Student: The target is succinate dehydrogenase from Rhodobacterales, possibly just one domain: MLRALAIGLTAVSLSGCVTDGIVQDTSREAAKRVVTPIVVDKFPGGNTEAYSNCIIDNATTDEIFSLAKAAVTGVDQSTVNTVVTISTRGDTLKCFLKAELGSVTG

The starting binder is a nanobody, numbered sequentially rather than by an antibody scheme: QVQLVESGGGLVQAGGSLTLSCVASGRAFSILPIGWFRQAPGKEREFVAAINRLLGKTNYADSVKGRFTISRDDAKNTVYLQMNSLKPEETAVYYCAAFATGDDYYSADIVDYWGQGTQVTVSS

Computed backbone of the complex, before any changes:
């Protein structure tokens, strides 16, 4: 009863100090699954893995959750707009450029 | 590596028109905003126009709005600057530029890549 609920909470991980990091990591992987096909479409021939990582790394927490939600609810135009918004940030553009220049230099 | 090559500069009469081209190499064409700056004799480089493919936005300096048009041809990796109603004070070296910025503010300090420049001379 209450013992089983307490064990379940412990197994899911208690909460406050760990939950934010765990929820973000899970949400980042779900967000990345959403972002990757959009990157293929918007950047044909680009370094898809690196660009997806660049986008995830430069997204705000709210954007990560929004993208992760689209893994369940489905991708729509607002999802694509979110990816474009992140992709046009200066830090994201620099990340893309590093991926392109780094792959050439090896 | 990113290379930007300008062409189309020359001598034109005041009131005339000229089209500049910038061929961009590599994936910088597909990911970075690309634009134009100009440098008149004795002056600093000043922003003219930029185009951002991902946002679908163009930006113009106030002094050229309504007379200049920036566009792109993705098949040729080329950005064009159509300059109409040219004035003698627009005599300058025009530089193609590429930027890693998400802002609408374009200054020479934020340019990551410059072309070699093409001279435009507008005579009276």
């Amino acid at each position: 009863m209450l013992r089983a609920l307490a064990i379940g909470l412990t197994a899911v991980s208690l909460s406050g100090c760990v939950t934010d990091g765990i929820v973000q990591d899970t949400s980042r992987e779900a967000a990345k699954r959403v972002v990757t096909p959009i990157v293929v479409d918007k950047f044909p021939g680009g370094n898809t893995e690196a660009y997806s990582n660049c986008i995830i790394d430069n997204a705000t927490t709210d954007e990560i959750f929004s993208l992760a939600k689209a893994a369940v609810t489905g991708v729509d135009q607002s999802t694509v707009n979110t990816v474009v918004t992140i992709s046009t940030r200066g830090d994201t553009l620099k990340c893309f450029l590093k991926a392109e220049l780094g792959s050439v230099t090896g | 590596q990113v290379q930007l090559v300008e062409s189309g500069g020359g001598l034109v009469q005041a009131g005339g028109s000229l089209t500049l081209s910038c061929v961009a190499s590599g994936r910088a064409f597909s990911i970075l905003p690309i634009g134009w700056f100009r440098q008149a004799p004795g002056k600093e480089r000043e922003f003219v126009a930029a185009i951002n493919r991902l946002l679908g936005k163009t930006n113009y300096a106030d002094s050229v709005k309504g007379r200049f048009t920036i566009s792109r041809d993705d098949a040729k990796n080329t950005v064009y600057l159509q300059m109409n109603s040219l004035k003698p004070e627009e005599t300058a070296v025009y530089y193609c530029a590429a930027f890693a910025t998400g802002d609408d503010y374009y200054s020479a300090d934020i340019v990551d890549y410059w072309g070699q420049g093409t001279q435009v001379t507008v005579s009276s």

Where do they meet?

Tutor: At a mostly helical site, where the target presents hydrophobic Phe43, Tyr51, Leu93, Phe96 and Leu97 alongside Lys42, Thr88, Lys94 and Glu100. Every structure and outcome here comes from computer prediction, with nothing measured. Each variant is compared with the parent, the best design so far.

Student: How would you classify predicted binding with glutamate in place of the binder's Arg53, tyrosine in place of Leu54 and serine in place of Thr101?

Tutor: Decreased. In CDR2, Arg53 hydrogen-bonds to the target's Lys42 backbone and Leu54 rests against its Phe43 and Thr88. The variant has no reliable docked structure, so the charge reversal and added bulk are only suspects.

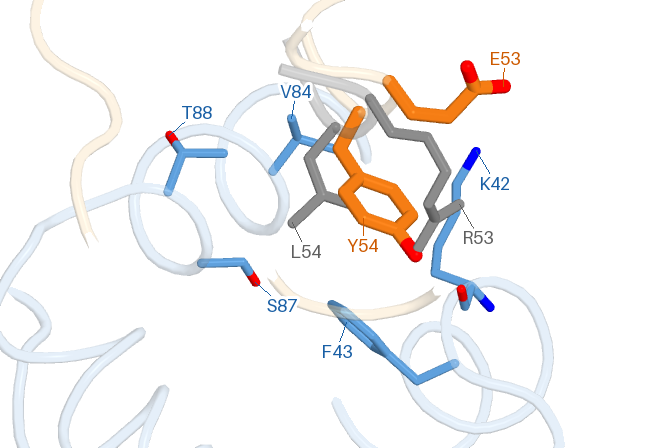
Glutamate at 53 and tyrosine at 54 near Lys42, Phe43 and Thr88, with old side chains gray, new ones orange and target residues blue. Dashes in these pictures mark polar contacts in a single prediction; the text follows the consensus of the predictions, so the two can differ.

Student: What is the impact of leucine in place of Ser30, with serine in place of Thr101?

Tutor: Predicted binding strength increases, making this the parent. Ser30 in CDR1 only grazes the target's Phe43, whereas leucine packs against it. Position 101 in CDR3 stays in light contact. Covering an aromatic ring plausibly helps, though neither mutation is tested alone.

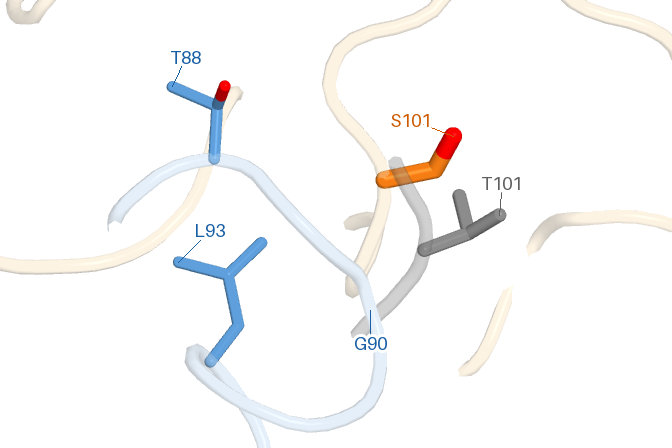
Serine replacing Thr101 near the target's Thr88, Gly90 and Leu93.

Student: Up, down or flat with arginine in place of Asn52 and proline in place of Tyr113?

Tutor: Sharply down in the prediction, with no dependable placement. Asn52 has no steady contact, but Tyr113 in CDR3 lies against the target's Leu97. Proline removes that ring and constrains the backbone, although the arginine may also contribute.

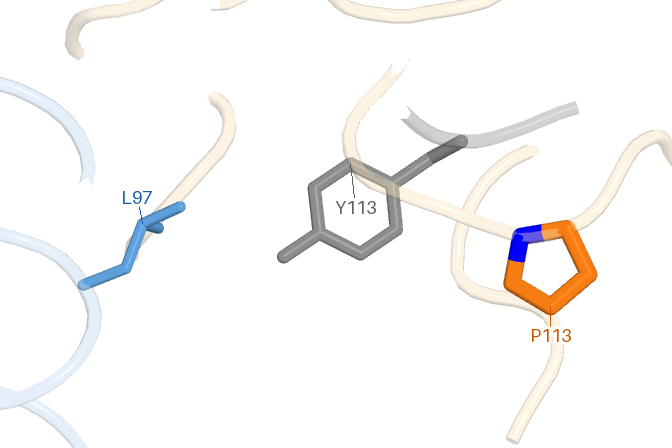
Proline at 113 near the target's Leu97, with the variant overlaid on the parent's pose.

Student: Is glutamate in place of Tyr113 predicted to bind more strongly?

Tutor: No, far more weakly. The contact with the target's Leu97 disappears, probably because a charged carboxylate is a poor partner for a hydrocarbon side chain.

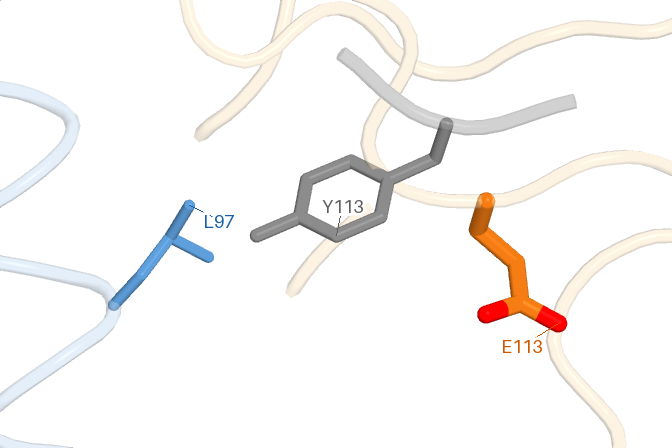
Glutamate replacing Tyr113 beside the target's Leu97.

Student: Is binding enhanced by glutamate in place of Gly102?

Tutor: No, predicted binding is essentially unaltered, so the parent stays. This CDR3 glycine makes a backbone hydrogen bond with the target's Thr88. Glutamate instead leans on Arg89 and hydrogen-bonds to the Gly90 backbone, apparently an even trade.

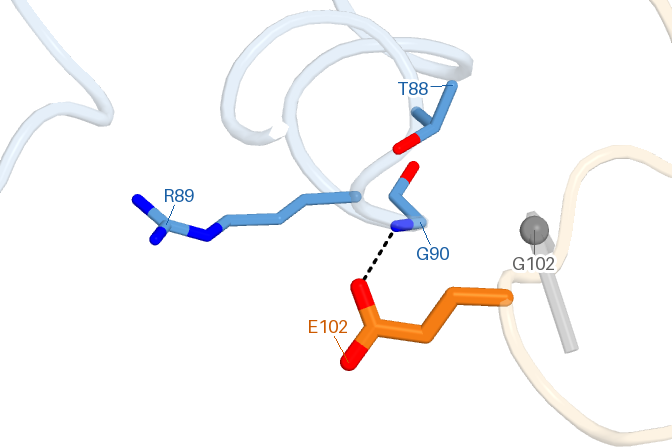
Glutamate replacing Gly102 by the target's Thr88, Arg89 and Gly90.

Student: How would you classify leucine in place of Phe99?

Tutor: Predicted binding is decreased. Both side chains at this CDR3 position merely brush the target's Leu93, so the contacts don't explain it. Perhaps the ring supports the binder's own loop.

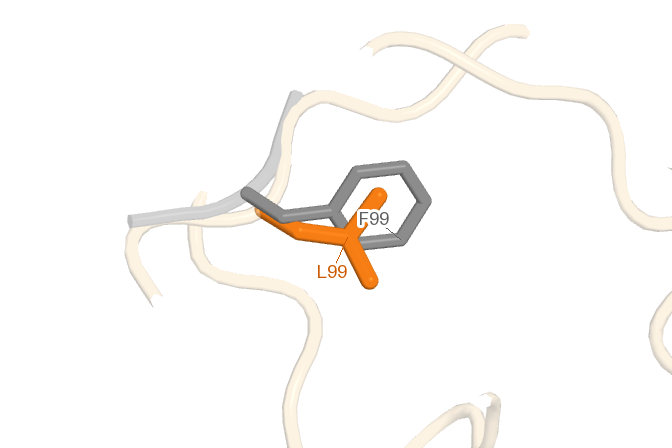
Leucine replacing Phe99, with no target residue close enough to draw.

Student: What does tryptophan in place of Arg27 do?

Tutor: Modelled binding strength decreases. This CDR1 arginine forms a salt bridge with the target's Glu100 and a hydrogen bond to its Gly45 backbone. Tryptophan gives those up to pack against Leu97, Glu100 and Leu101, which seemingly fails to compensate.

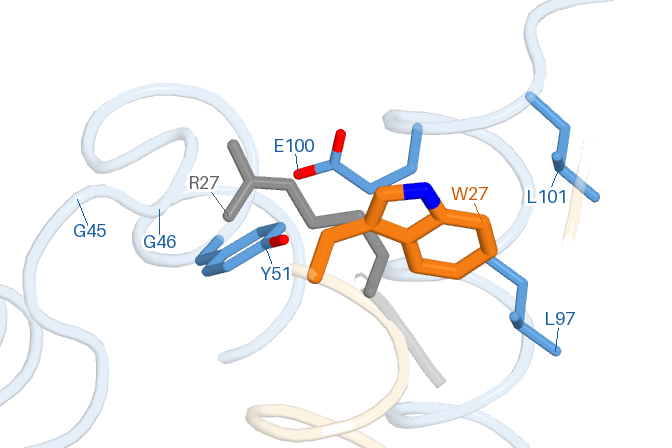
Tryptophan replacing Arg27 among the target's Gly45, Leu97, Glu100 and Leu101.

Student: Up, down or flat with glycine in place of Leu55 and alanine in place of Ser101?

Tutor: Down, by prediction. Leu55 in CDR2 packs against the target's Thr88, while glycine just skims Val84. The binder's Leu54 shifts from Thr88 to Val84, its Pro33 gains contact with Leu93, and position 101 still touches only lightly. Losing the leucine is a plausible cause, but this pair cannot establish that.

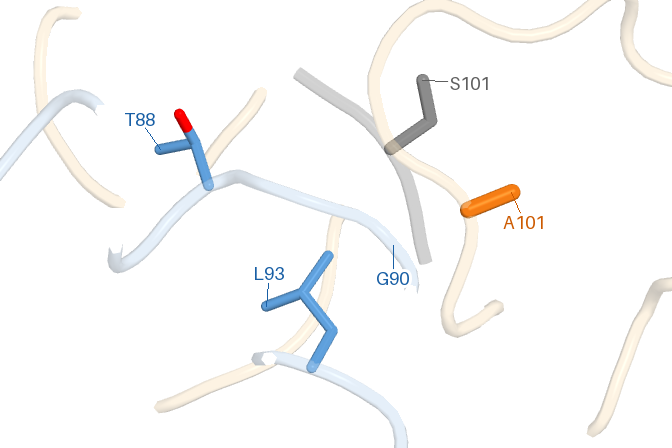
Alanine replacing Ser101 near the target's Thr88, Gly90 and Leu93.

Student: Does lysine in place of Leu32, with threonine in place of Ala100, appear to bind more strongly?

Tutor: No, much more weakly in the model, which finds no convincing arrangement. The parent's Leu32 in CDR1 covers the target's Leu93 and Leu97, and its Ala100 in CDR3 sits against Lys94. Burying a charge or crowding the alanine's space could each be costly.

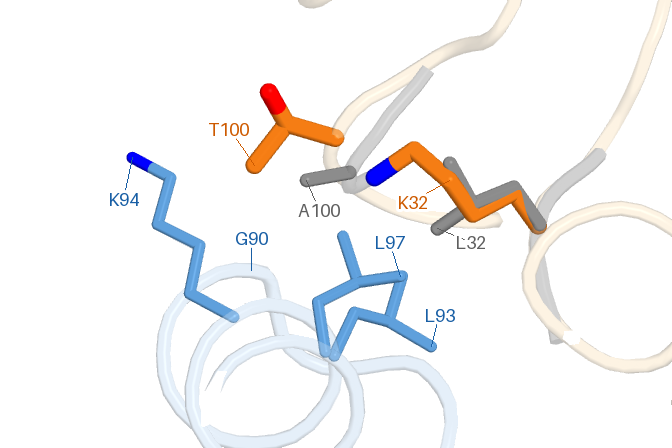
Lysine at 32 and threonine at 100, overlaid on the parent's pose near the target's Leu93, Lys94 and Leu97.

Student: Is binding enhanced by leucine in place of Ile31, tryptophan in place of Ala100 and valine in place of Ser101?

Tutor: No, predicted binding is greatly diminished, and the docking is uncertain. Ile31 in CDR1 normally nestles against the target's Tyr51 and Phe96. Leucine branches differently, and both CDR3 mutations add bulk, so poor fit could arise at any of them.

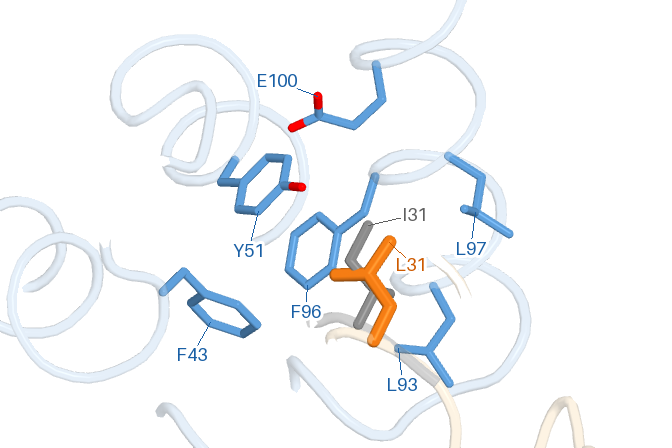
Leucine replacing Ile31 near the target's Phe43, Tyr51 and Phe96.

Student: How would you classify proline in place of Arg53 with valine in place of Ala100?

Tutor: Predicted binding is greatly decreased, without a trustworthy complex. Proline cannot supply arginine's hydrogen bond to the target's Lys42, and valine may crowd Lys94. Their shares can't be separated.

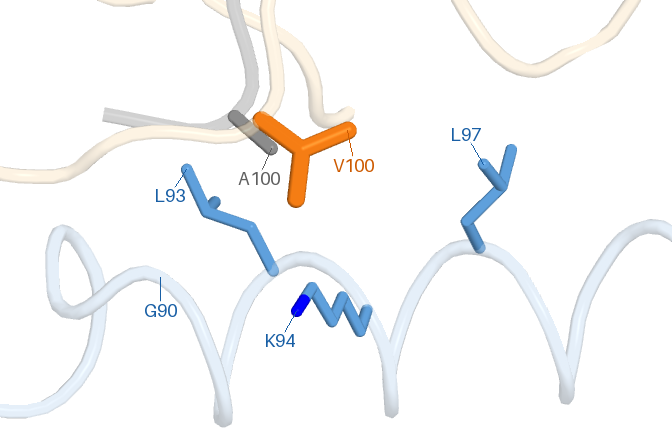
Valine replacing Ala100 near the target's Leu93, Lys94 and Leu97.

Student: What is the impact of tyrosine in place of Arg27?

Tutor: Predicted binding strength increases greatly, and this becomes the parent. Tyrosine trades the Glu100 salt bridge and Gly45 hydrogen bond for packing on the target's Leu97, Glu100 and Leu101. Tryptophan reaches the same residues, so contacts alone don't explain the difference. The smaller ring or its hydroxyl may suit this spot better.

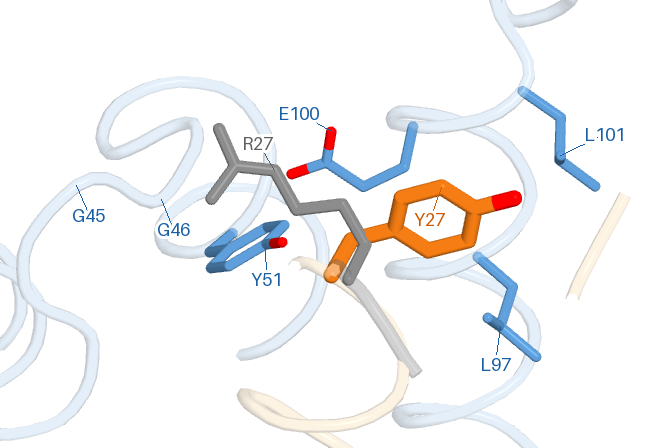
Tyrosine replacing Arg27 among the target's Gly45, Leu97, Glu100 and Leu101.

Student: Up, down or flat with threonine in place of Ala28, aspartate in place of Asn52 and methionine in place of Tyr113?

Tutor: Up in the prediction, so all three carry forward. Position 28 still has no steady contact, 52 still grazes the target's Thr88, and methionine only brushes Leu97. Elsewhere, the binder's Pro33 gains packing on Leu93, and its Leu54 and Leu55 on Val84, while its Tyr27 leaves Leu101 and its Ile31 leaves Leu97. The interface may settle differently, but no single mutation can be credited.

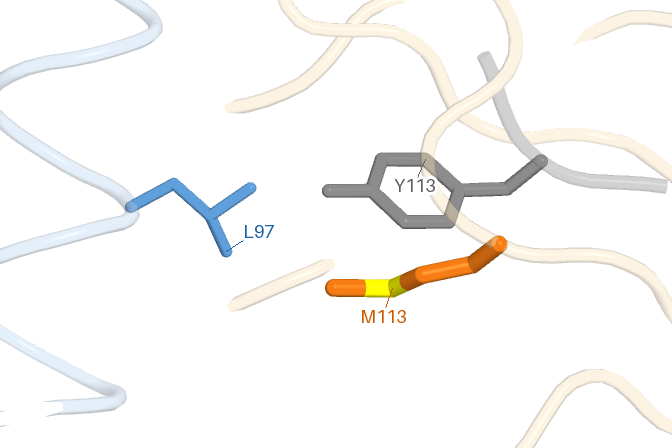
Methionine replacing Tyr113 beside the target's Leu97.

Student: Is glycine in place of Leu55, now alone, predicted to bind more strongly?

Tutor: No, more weakly. Without a side chain, position 55 loses the target's Val84, and the neighbouring Leu54 loses Thr88. Leu55 probably both covers hydrophobic surface and steadies CDR2.

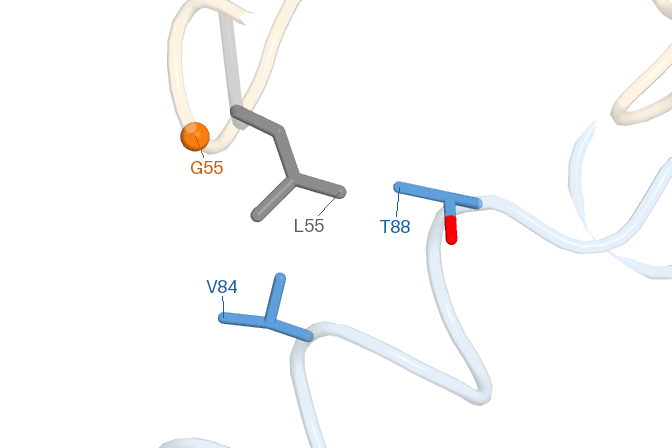
Glycine replacing Leu55 near the target's Val84 and Thr88.

Student: Is binding enhanced by isoleucine in place of Leu30, leucine in place of Ile31 and proline in place of Gly102?

Tutor: No, modelled binding is severely diminished, with no reliable pose. The parent's Leu30 and Ile31 both meet the target's Phe43, and Ile31 also reaches Tyr51 and Phe96. Swapping isomers preserves hydrophobicity but alters shape, while proline could distort CDR3 at the lightly touching Gly102. Any of these might be responsible.

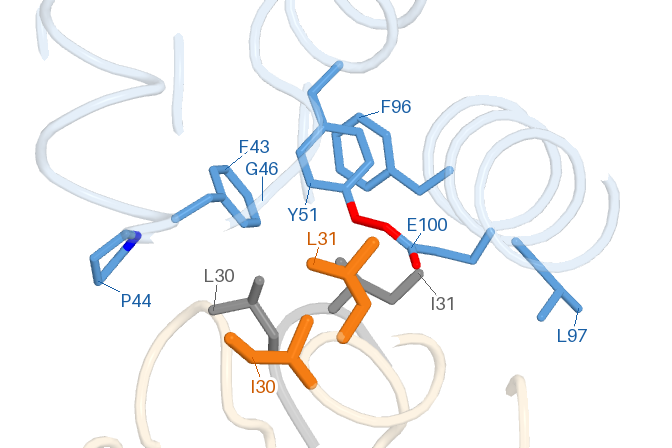
Isoleucine at 30 and leucine at 31 near the target's Phe43, Tyr51 and Phe96.

Student: How would you classify arginine in place of Tyr27 with lysine in place of Arg53?

Tutor: Predicted binding is greatly decreased. Arginine at 27 restores the salt bridge to the target's Glu100 but displaces the favored tyrosine. Lysine at 53 loses the hydrogen bond to Lys42 and hardly touches it. Both mutations could contribute.

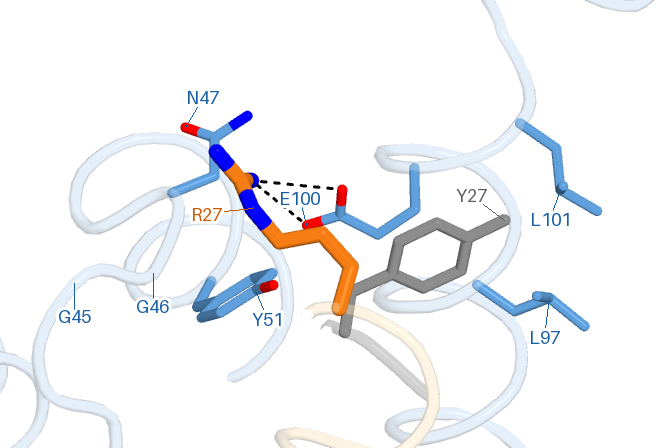
Arginine replacing Tyr27 near the target's Gly45, Leu97 and Glu100.

Student: What does aspartate in place of Ala100 do?

Tutor: Computed binding strength decreases sharply. Alanine fits against the target's Leu93 and Lys94, whereas aspartate only skims those and Leu97. No salt bridge to Lys94 appears, so the carboxylate probably pays for shedding water with little in return.

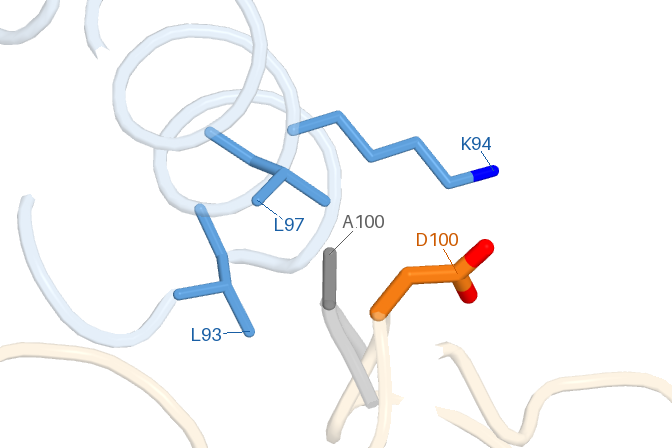
Aspartate replacing Ala100 by the target's Leu93, Lys94 and Leu97.

Student: Up, down or flat with just lysine in place of Arg53?

Tutor: Far down, by prediction. The positive charge remains, but the hydrogen bond to the target's Lys42 backbone is lost. That suggests arginine's reach and flat guanidinium group matter beyond charge. This mutation alone could account for the drop when it accompanies arginine at 27.

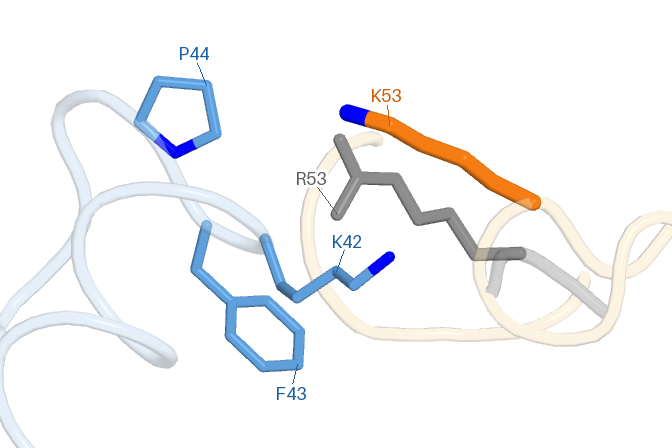
Lysine replacing Arg53 near the target's Lys42, Phe43 and Pro44.

Student: Is phenylalanine in place of Pro33 predicted to bind more strongly?

Tutor: No, far more weakly, with no credible docked structure. Pro33 in CDR1 rests on the target's Leu93. A large ring may not fit there, and the loop may also need proline's rigidity.

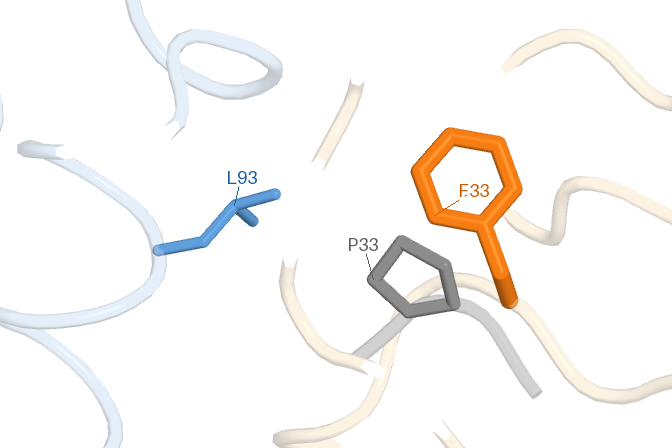
Phenylalanine replacing Pro33 near the target's Leu93.

Student: Which design is best overall?

Tutor: The one carrying Tyr27, Thr28, Leu30, Asp52, Ser101 and Met113. Its modelled interface is confident, and it is predicted to bind far better than the starting design: QVQLVESGGGLVQAGGSLTLSCVASGYTFLILPIGWFRQAPGKEREFVAAIDRLLGKTNYADSVKGRFTISRDDAKNTVYLQMNSLKPEETAVYYCAAFASGDDYYSADIVDMWGQGTQVTVSS

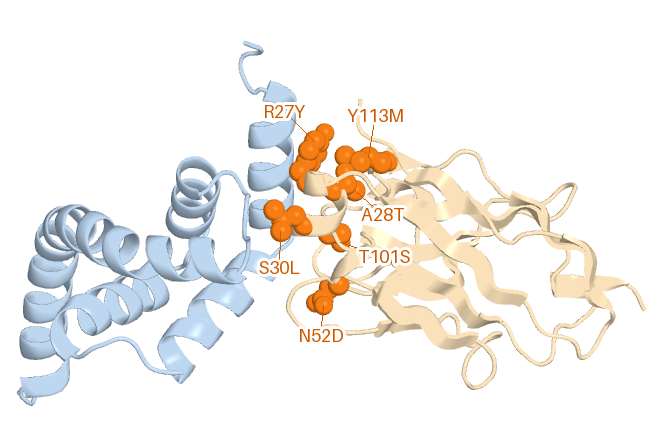
The final complex, with the target pale blue, the binder pale orange and side chains that differ from the start as orange spheres.

Student: So what does this target want from a binder?

Tutor: The predictions favor closely fitted hydrophobic packing with a well-placed hydrogen bond. In CDR1, that means Tyr27 against the target's Glu100, Leu30 and Ile31 on its aromatic patch of Phe43, Tyr51 and Phe96, Leu32 on Leu97, and compact Pro33 on Leu93. In CDR2, they favor Arg53 bonding to the target's Lys42 backbone, with Leu54 and Leu55 covering Val84 and its surroundings. In CDR3, they favor Phe99 and a small, uncharged Ala100 against the target's Leu93 and Lys94, while the binder's Asp112 also lies against Leu97. The preferences at 30, 31, 32 and 54 are less certain, since those positions change only in combinations.

The predictions argue against acidic residues at binder positions 100 and 113, tryptophan at 27, phenylalanine at 33 and glycine at 55. They also warn against assuming that similar residues are interchangeable, as lysine at 53 shows.